# Designing a minibinder for a DUF433 protein

The target is a DUF433 domain-containing protein from a Planctomycetales bacterium.

Target sequence: MIFANPTLSVPLTTDDSGVVRIANTRIPLEAVVELFQSGETPEQIVEAYPVLHLDDVYAVFTYCLKYPAEIELYLQELASLAAKARSTALAIAKPPLTRAELRRRALNATFSHCQ

Starting binder: SVERFIRNFKDYLQIDYDDEELERLFSKFLEENGGDKSYPLHPKFGPFSPTGQRALNEFYKFVVKVLSQ

Co-folded model of the target and the binder:
Amino acid sequence: MIFANPTLSVPLTTDDSGVVRIANTRIPLEAVVELFQSGETPEQIVEAYPVLHLDDVYAVFTYCLKYPAEIELYLQELASLAAKARSTALAIAKPPLTRAELRRRALNATFSHCQ
Amino acid sequence: SVERFIRNFKDYLQIDYDDEELERLFSKFLEENGGDKSYPLHPKFGPFSPTGQRALNEFYKFVVKVLSQ
């Protein structure tokens, strides 16, 4: 007897923004990876996120067990991208979300209206 | 919780903005992300978690988009 499906694919998709997600869900790969590293079981993860299929979570766990160095490099890359995004946002957000209003309050009777 | 997420958001990006307005914006953000909306609220996904950081940065992009319109 020969099994028709001797290999299984890891159910990862990359969306238009370059984010790696689980199958057809909006759950990013790192969410399942981090819960795996914290010791949660696939059953606990599906209980928390019922949109996930149990077999998909087990496949991700198998990948983490088989390629731990690749997963760590991925997490390090995500941390680096997040730090860069935060730095960019902080540079822009130094003018806060209410920049025009804060500038108006900070300026006395003689302030520029060209803003 | 939503309140915790907003507190983390304000601290993470050093934003001084009205909490009620941010909560309203967060509700809209979750609606646009579809059926998997609650994943950012999990206690493990704080501001030092890659998952938490992605959610905070995505919410920032959303807030900027909405307020610039």
């Amino acid at each position: 007897m020969i099994f028709a499906n001797p290999t299984l694919s890891v159910p990862l998709t990359t969306d238009d923004s370059g984010v790696v997600r689980i199958a057809n869900t909006r759950i990013p790969l790192e969410a399942v990876v981090e819960l795996f590293q914290s010791g949660e079981t696939p059953e606990q993860i599906v209980e928390a996120y019922p949109v996930l299929h149990l077999d998909d979570v087990y496949a991700v766990f198998t990948y983490c067990l088989k390629y731990p160095a690749e997963i760590e490099l991925y997490l390090q890359e995500l941390a680096s991208l997040a730090a860069k995004a935060r730095s960019t946002a902080l540079a822009i957000a130094k003018p806060p979300l209410t920049r025009a209003e804060l500038r108006r309050r900070a300026l006395n009777a003689t302030f520029s209206h060209c803003q | 919780s939503v309140e915790r997420f907003i507190r983390n958001f304000k601290d993470y990006l050093q934003i001084d903005y009205d909490d009620e307005e941010l909560e309203r914006l967060f509700s809209k953000f979750l609606e646009e992300n579809g059926g998997d909306k609650s994943y950012p609220l999990h206690p493990k996904f704080g501001p030092f978690s890659p998952t938490g950081q992605r959610a905070l940065n995505e919410f920032y992009k959303f807030v900027v988009k909405v307020l610039s319109q």

Every structure and effect described here comes from computer prediction, not measurement.

## Mutant 1

The binder's loop residue Phe45 touches target Ala31, Glu34 and Leu35. In its fourth helix, Thr51 hydrogen-bonds to target Glu30, Ala31 and Glu34, and Arg54 pairs with Glu30. Is binding preserved, improved or reduced following F45Y, T51N and R54Y?

Prediction: Greatly reduced. No reliable pose emerges. Disturbed hydrogen bonding may contribute, but no change can be singled out.

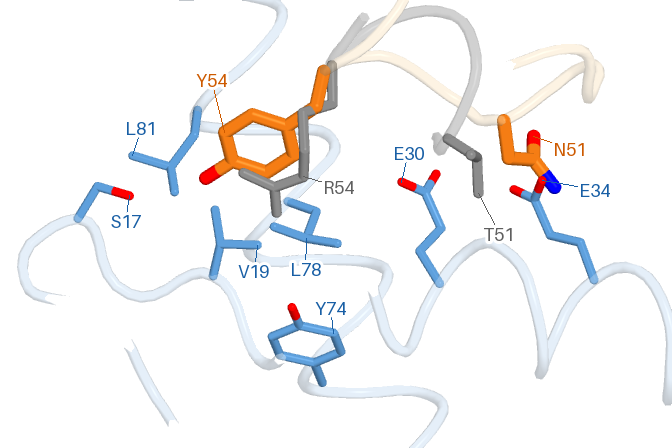
R54Y and T51N near target Val19, Glu30 and Glu34, with old side chains gray, new ones orange and target residues blue. The close-ups each come from a single predicted structure, whose polar contacts are dashed; the text counts only contacts that most of the models share.

## Mutant 2

Binder Asp36, in helix 3, hydrogen-bonds to target Arg26's backbone, while Pro50, in helix 4, meets target Glu34 and Leu78. Does the D36K/P50E mutant bind less well than the baseline?

Prediction: Yes, far less well. Its placement is uncertain. Both changes could bring like charges together: lysine near Arg26, glutamate near Glu34.

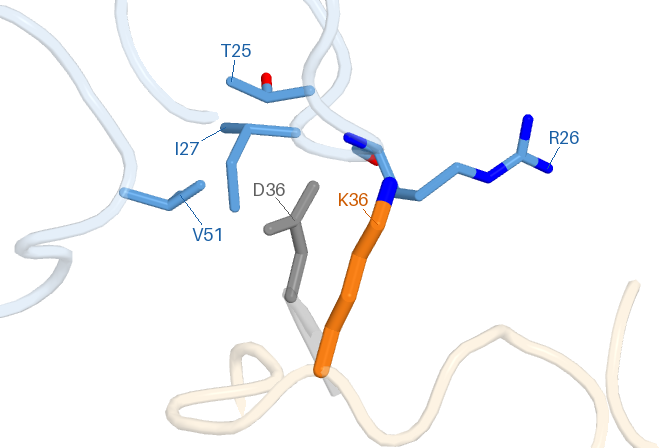
D36K, overlaid on the earlier pose, with target Thr25, Arg26, Ile27 and Val51.

## Mutant 3

Binder Tyr12, in helix 1, rests against target Arg86, and Glu58, in helix 4, forms a salt bridge with target Arg21. How would you rate Y12F with E58D?

Prediction: Very harmful, most likely. The model cannot place the binder confidently. The shorter aspartate may struggle to reach Arg21.

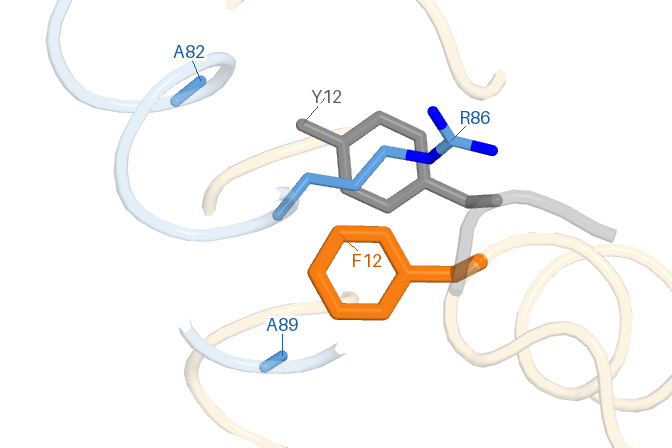
Y12F with target Ala82, Arg86 and Ala89.

## Mutant 4

In binder helix 4, Arg54 contacts target Val19 and Glu30, Tyr60 touches target Ala89, and Leu67 has no lasting partner. Does binding get worse or better with R54N, Y60E and L67M?

Prediction: Much worse, most likely. No dependable pose results. Glutamate seems a poor match for nonpolar Ala89, though its effect is not isolated.

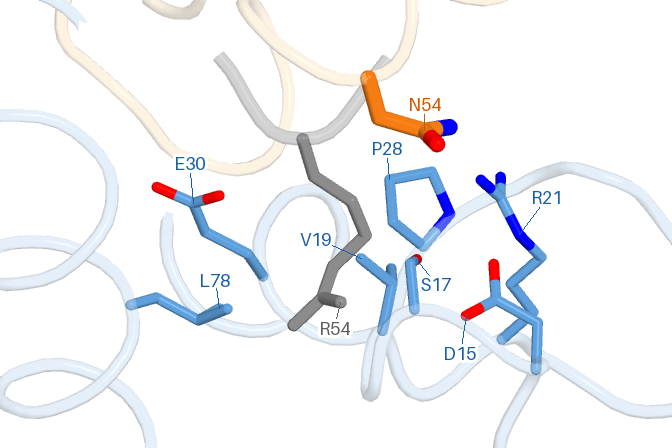
R54N with target Val19, Arg21, Pro28 and Glu30.

## Mutant 5

In binder helix 3, Gly35 has no steady contact and Asp36 lies against target Arg26, Ile27 and Val51. Asn57, in helix 4, grazes target Ala82, Ala85 and Arg86. Would ordering G35D/D36E/N57L give me a better binder?

Prediction: Yes, a better binder, and the new baseline. Glu36 keeps the hydrogen bond and touches target Thr25 in place of Ile27. Leu57 settles against both alanines, which plausibly suit a nonpolar partner. Asp35 makes no lasting contact.

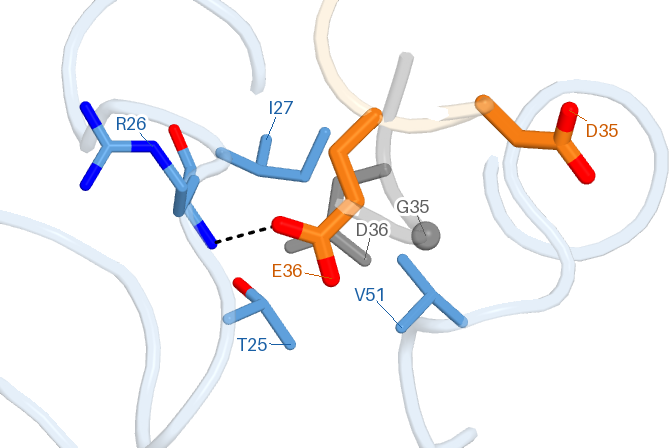
D36E and G35D with target Thr25, Arg26, Ile27 and Val51.

## Mutant 6

Binder Tyr12 hydrogen-bonds through its backbone to target Arg86, and Tyr39, in helix 3, covers target Ile27, Pro28 and Tyr49. Is binding preserved, improved or reduced following Y12F and Y39F?

Prediction: About preserved, so the baseline stays. Phe39 makes only glancing contacts, while Phe12 keeps its hold on Arg86. This tolerance casts suspicion on E58D in mutant 3, although the baseline differed.

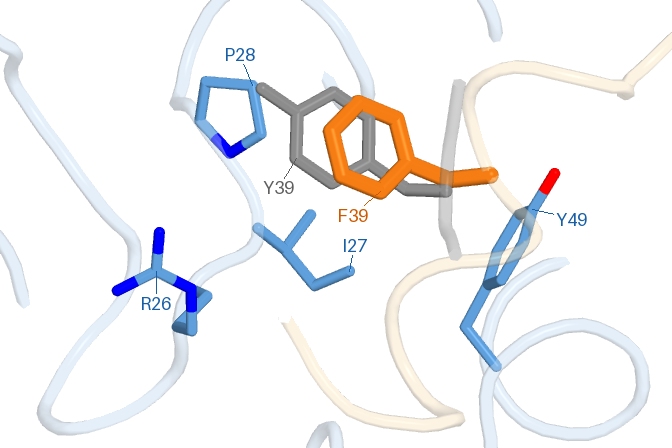
Y39F with target Arg26, Ile27, Pro28 and Tyr49.

## Mutant 7

Binder Tyr12 touches target Arg86, Pro50 touches target Glu34 and Leu78, and Lys61, in helix 4, has no steady partner. Does Y12W/P50L/K61A bind less well than the baseline?

Prediction: No, it binds better and becomes the baseline. Trp12 keeps the Arg86 contacts and Ala61 adds none. Leu50 reaches target Glu30, Leu75, Leu78 and Ala79, and its backbone hydrogen-bonds to Glu34. Leucine offers nonpolar bulk and the backbone NH that proline lacks, a plausible source of the gain.

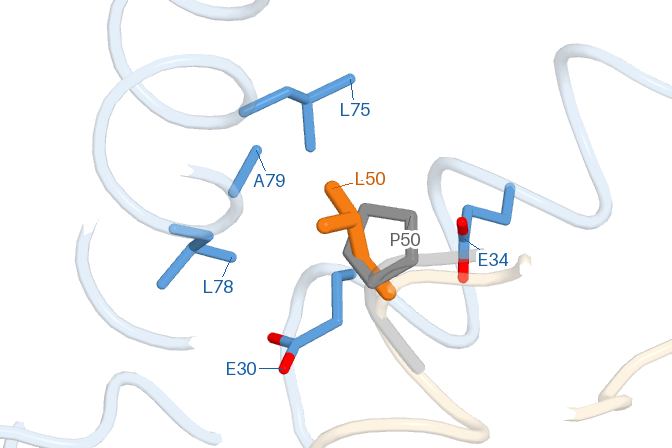
P50L with target Glu34, Leu75, Leu78 and Ala79.

## Mutant 8

Binder Glu36 contacts target Thr25, Arg26 and Val51, and Gln53, in helix 4, touches target Ala82. How would you rate E36Q with Q53N?

Prediction: Very harmful, most likely. Both residues keep their partners, so contacts do not explain the drop. Losing the negative charge near Arg26 is one possibility.

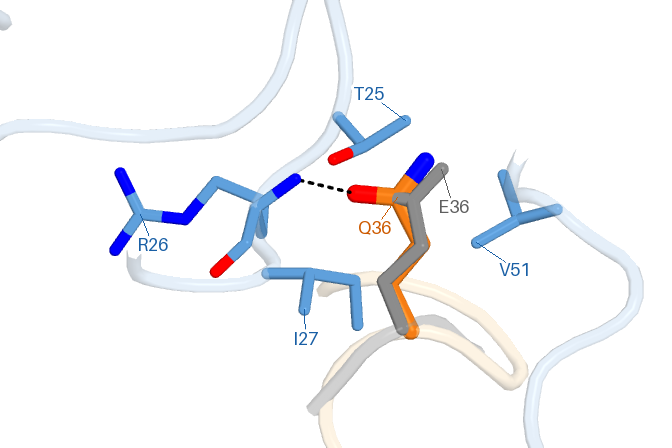
E36Q with target Thr25, Arg26, Ile27 and Val51.

## Mutant 9

The binder's loop residue Gln14 touches target Leu90, Leu50 sits against target Leu75, Leu78 and Ala79, and Leu56, in helix 4, has no stable contact. Does binding get worse or better with Q14G, L50P and L56M?

Prediction: Much worse, most likely. Gly14 lets go of Leu90, Pro50 loses Ala79 and the Glu34 hydrogen bond, and Met56 adds no contact. This fits a preference for leucine at 50, without proving it.

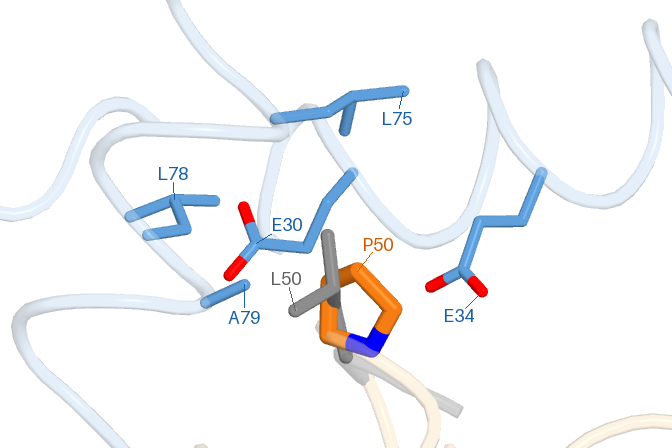
L50P with target Glu34, Leu75, Leu78 and Ala79.

## Mutant 10

Binder Arg54 contacts target Val19, Pro28 and Glu30, Leu57 meets target Ala82 and Ala85, and Tyr60 touches target Ala89. Would ordering R54Q/L57K/Y60F give me a better binder?

Prediction: No, a roughly equivalent one, so the baseline stays. Gln54 keeps only Val19 and Lys57 only Ala85, while Phe60 adds target Ile92. Gains may offset losses, and the Glu30 salt bridge appears dispensable here.

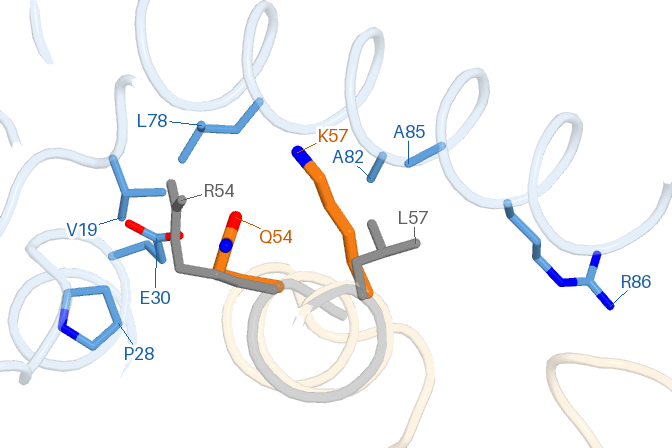
R54Q and L57K with target Val19, Glu30, Ala82 and Ala85.

## Mutant 11

Binder Trp12 rests on target Arg86. In helix 3, Lys37 lies near the like-charged target Arg21 and Arg26, and Tyr39 covers target Ile27, Pro28 and Tyr49. Is binding preserved, improved or reduced following W12Y, K37A and Y39D?

Prediction: Reduced. Tyr12 retains the Arg86 contacts and Ala37 removes the like-charge pairing, but Asp39 only brushes Tyr49, which binder His42 also releases. Losing the ring at 39 probably outweighs any relief from repulsion.

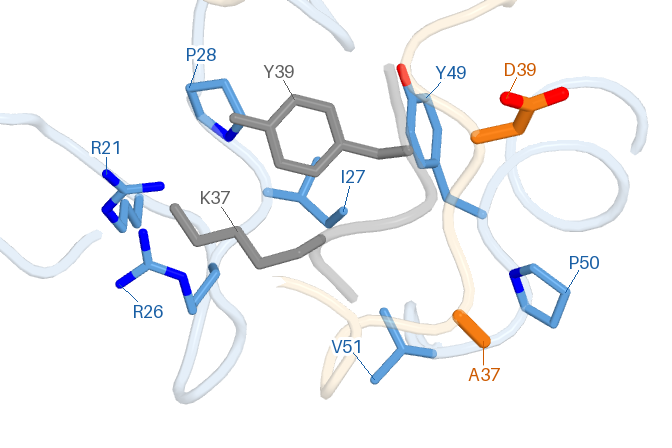
Y39D and K37A with target Arg21, Arg26, Ile27, Pro28 and Tyr49.

## Mutant 12

In binder helix 4, Gly52 has no steady contact and Tyr60 touches target Ala89. Does G52Y/Y60F bind less well than the baseline?

Prediction: No, it binds better and becomes the baseline. Phe60 meets target Ala89, Ile92, Ala93 and Phe111, a nonpolar patch that may favor a ring without a hydroxyl. Binder Ser68 and Gln69 gain backbone hydrogen bonds to target Arg103 and Arg99. Tyr52 has no lasting partner but could help indirectly.

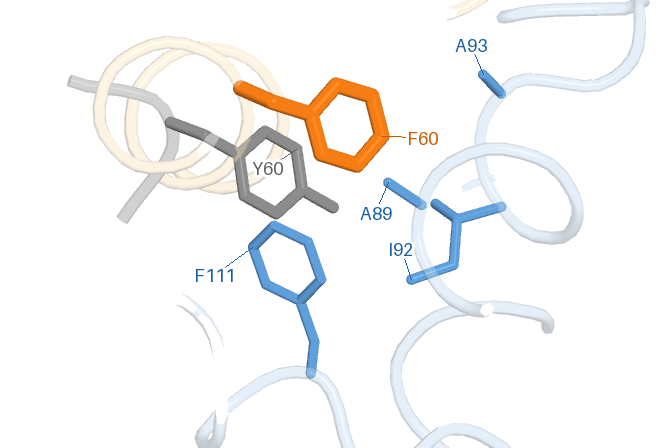
Y60F with target Ala89, Ile92, Ala93 and Phe111.

## Mutant 13

Binder Glu36 hydrogen-bonds to target Arg26's backbone, and Phe60 occupies the patch around target Ile92. How would you rate E36R with F60Q?

Prediction: Very harmful, most likely. Arg36 holds no steady contact and Gln60 merely skims target Ala89. Repulsion from Arg26 and lost nonpolar contact could both contribute.

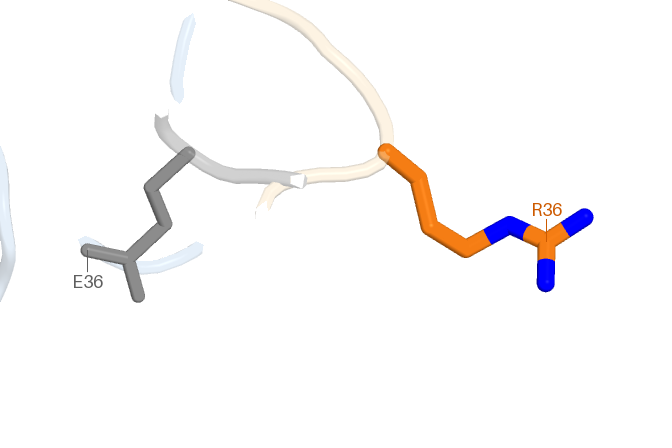
E36R, with the old binder overlaid on the new pose and no target residue near enough to draw.

## Mutant 14

Binder Tyr39 lies on target Ile27, Pro28 and Tyr49, and Phe60 on target Ala89, Ile92, Ala93 and Phe111. Does binding get worse or better with Y39F and F60Y?

Prediction: Worse, most likely. Phe39 only grazes Tyr49, Tyr60 keeps just Ala89, and the hydrogen bonds from binder Ser68 and Gln69 disappear. Since mutant 6 tolerated Y39F, the hydroxyl at 60 is the likelier cause.

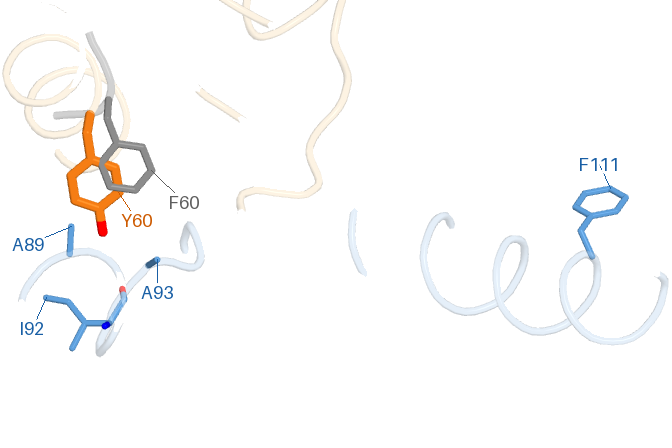
F60Y with target Ala89, Ile92, Ala93 and Phe111.

## Mutant 15

Binder Gln14 touches target Leu90, and the backbone of Asn33, in helix 2, hydrogen-bonds to target Arg26. Would ordering Q14E/N33S give me a better binder?

Prediction: No, a roughly equivalent one, so the baseline stays. Glu14, similar in shape to glutamine, still meets Leu90. Ser33 has only faint contact with Arg26, suggesting that hydrogen bond matters little.

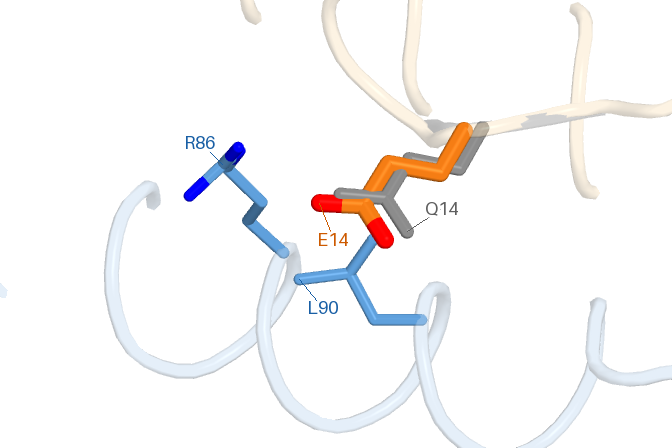
Q14E with target Arg86 and Leu90.

## Mutant 16

The binder's loop residue Tyr17 touches target Leu97, Lys28 in helix 2 has no steady partner, and Phe60 covers the patch around target Ile92. Is binding preserved, improved or reduced following Y17D, K28R and F60H?

Prediction: Reduced. Asp17 loses Leu97, Arg28 gains nothing, and His60 retains only target Ala89. The hydrogen bonds from binder Ser68 and Gln69 vanish again. Polar replacements probably suit both nonpolar sites poorly.

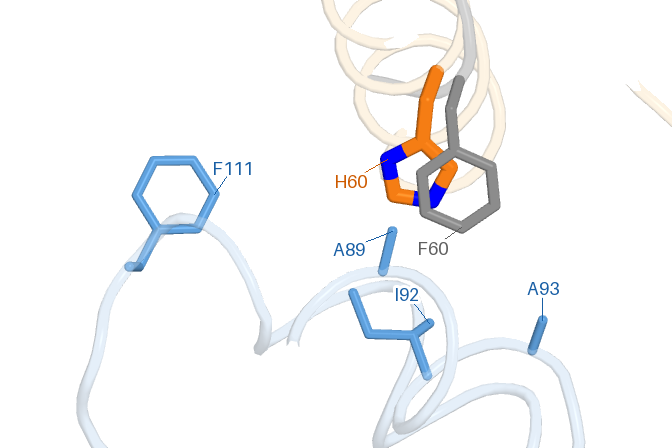
F60H with target Ala89, Ile92, Ala93 and Phe111.

## The best design and what the target wants

Mutant 12 is the best overall, predicted to bind far better than the start. It carries Y12W, G35D, D36E, P50L, G52Y, N57L, Y60F and K61A.

Final binder: SVERFIRNFKDWLQIDYDDEELERLFSKFLEENGDEKSYPLHPKFGPFSLTYQRALLEFFAFVVKVLSQ

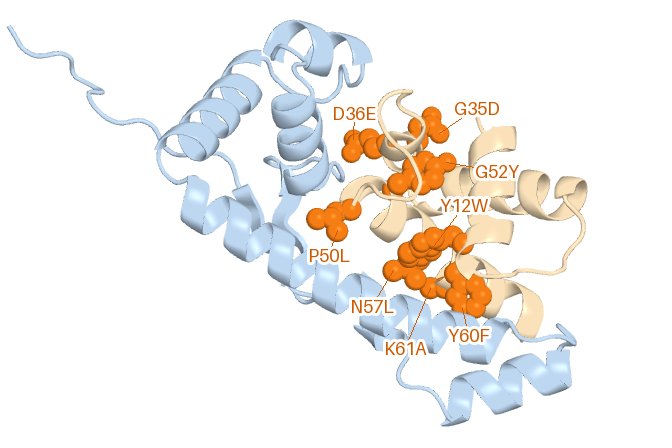
The final complex, with the target pale blue, the binder pale orange and side chains that differ from the start as orange spheres.

Changes always came in groups, so each position's role is inferred. The predictions favor nonpolar side chains along binder helix 4: leucine at 50 against target Leu75, Leu78 and Ala79, leucine at 57 by target Ala85, and phenylalanine at 60 against target Ala89, Ile92, Ala93 and Phe111. Elsewhere, they favor an acid at binder position 36 beside target Arg26, a ring at 39, preferably tyrosine, by target Tyr49, and any of the three aromatics tried at 12 against target Arg86.

The modelled interface also keeps binder Thr51 hydrogen-bonded around target Glu34, Glu58 paired with target Arg21, and the seemingly more replaceable Arg54 paired with target Glu30. The predictions argue against a positive or neutral residue at binder position 36, aspartate at 39 or 58, proline or glutamate at 50, and polar side chains at 60.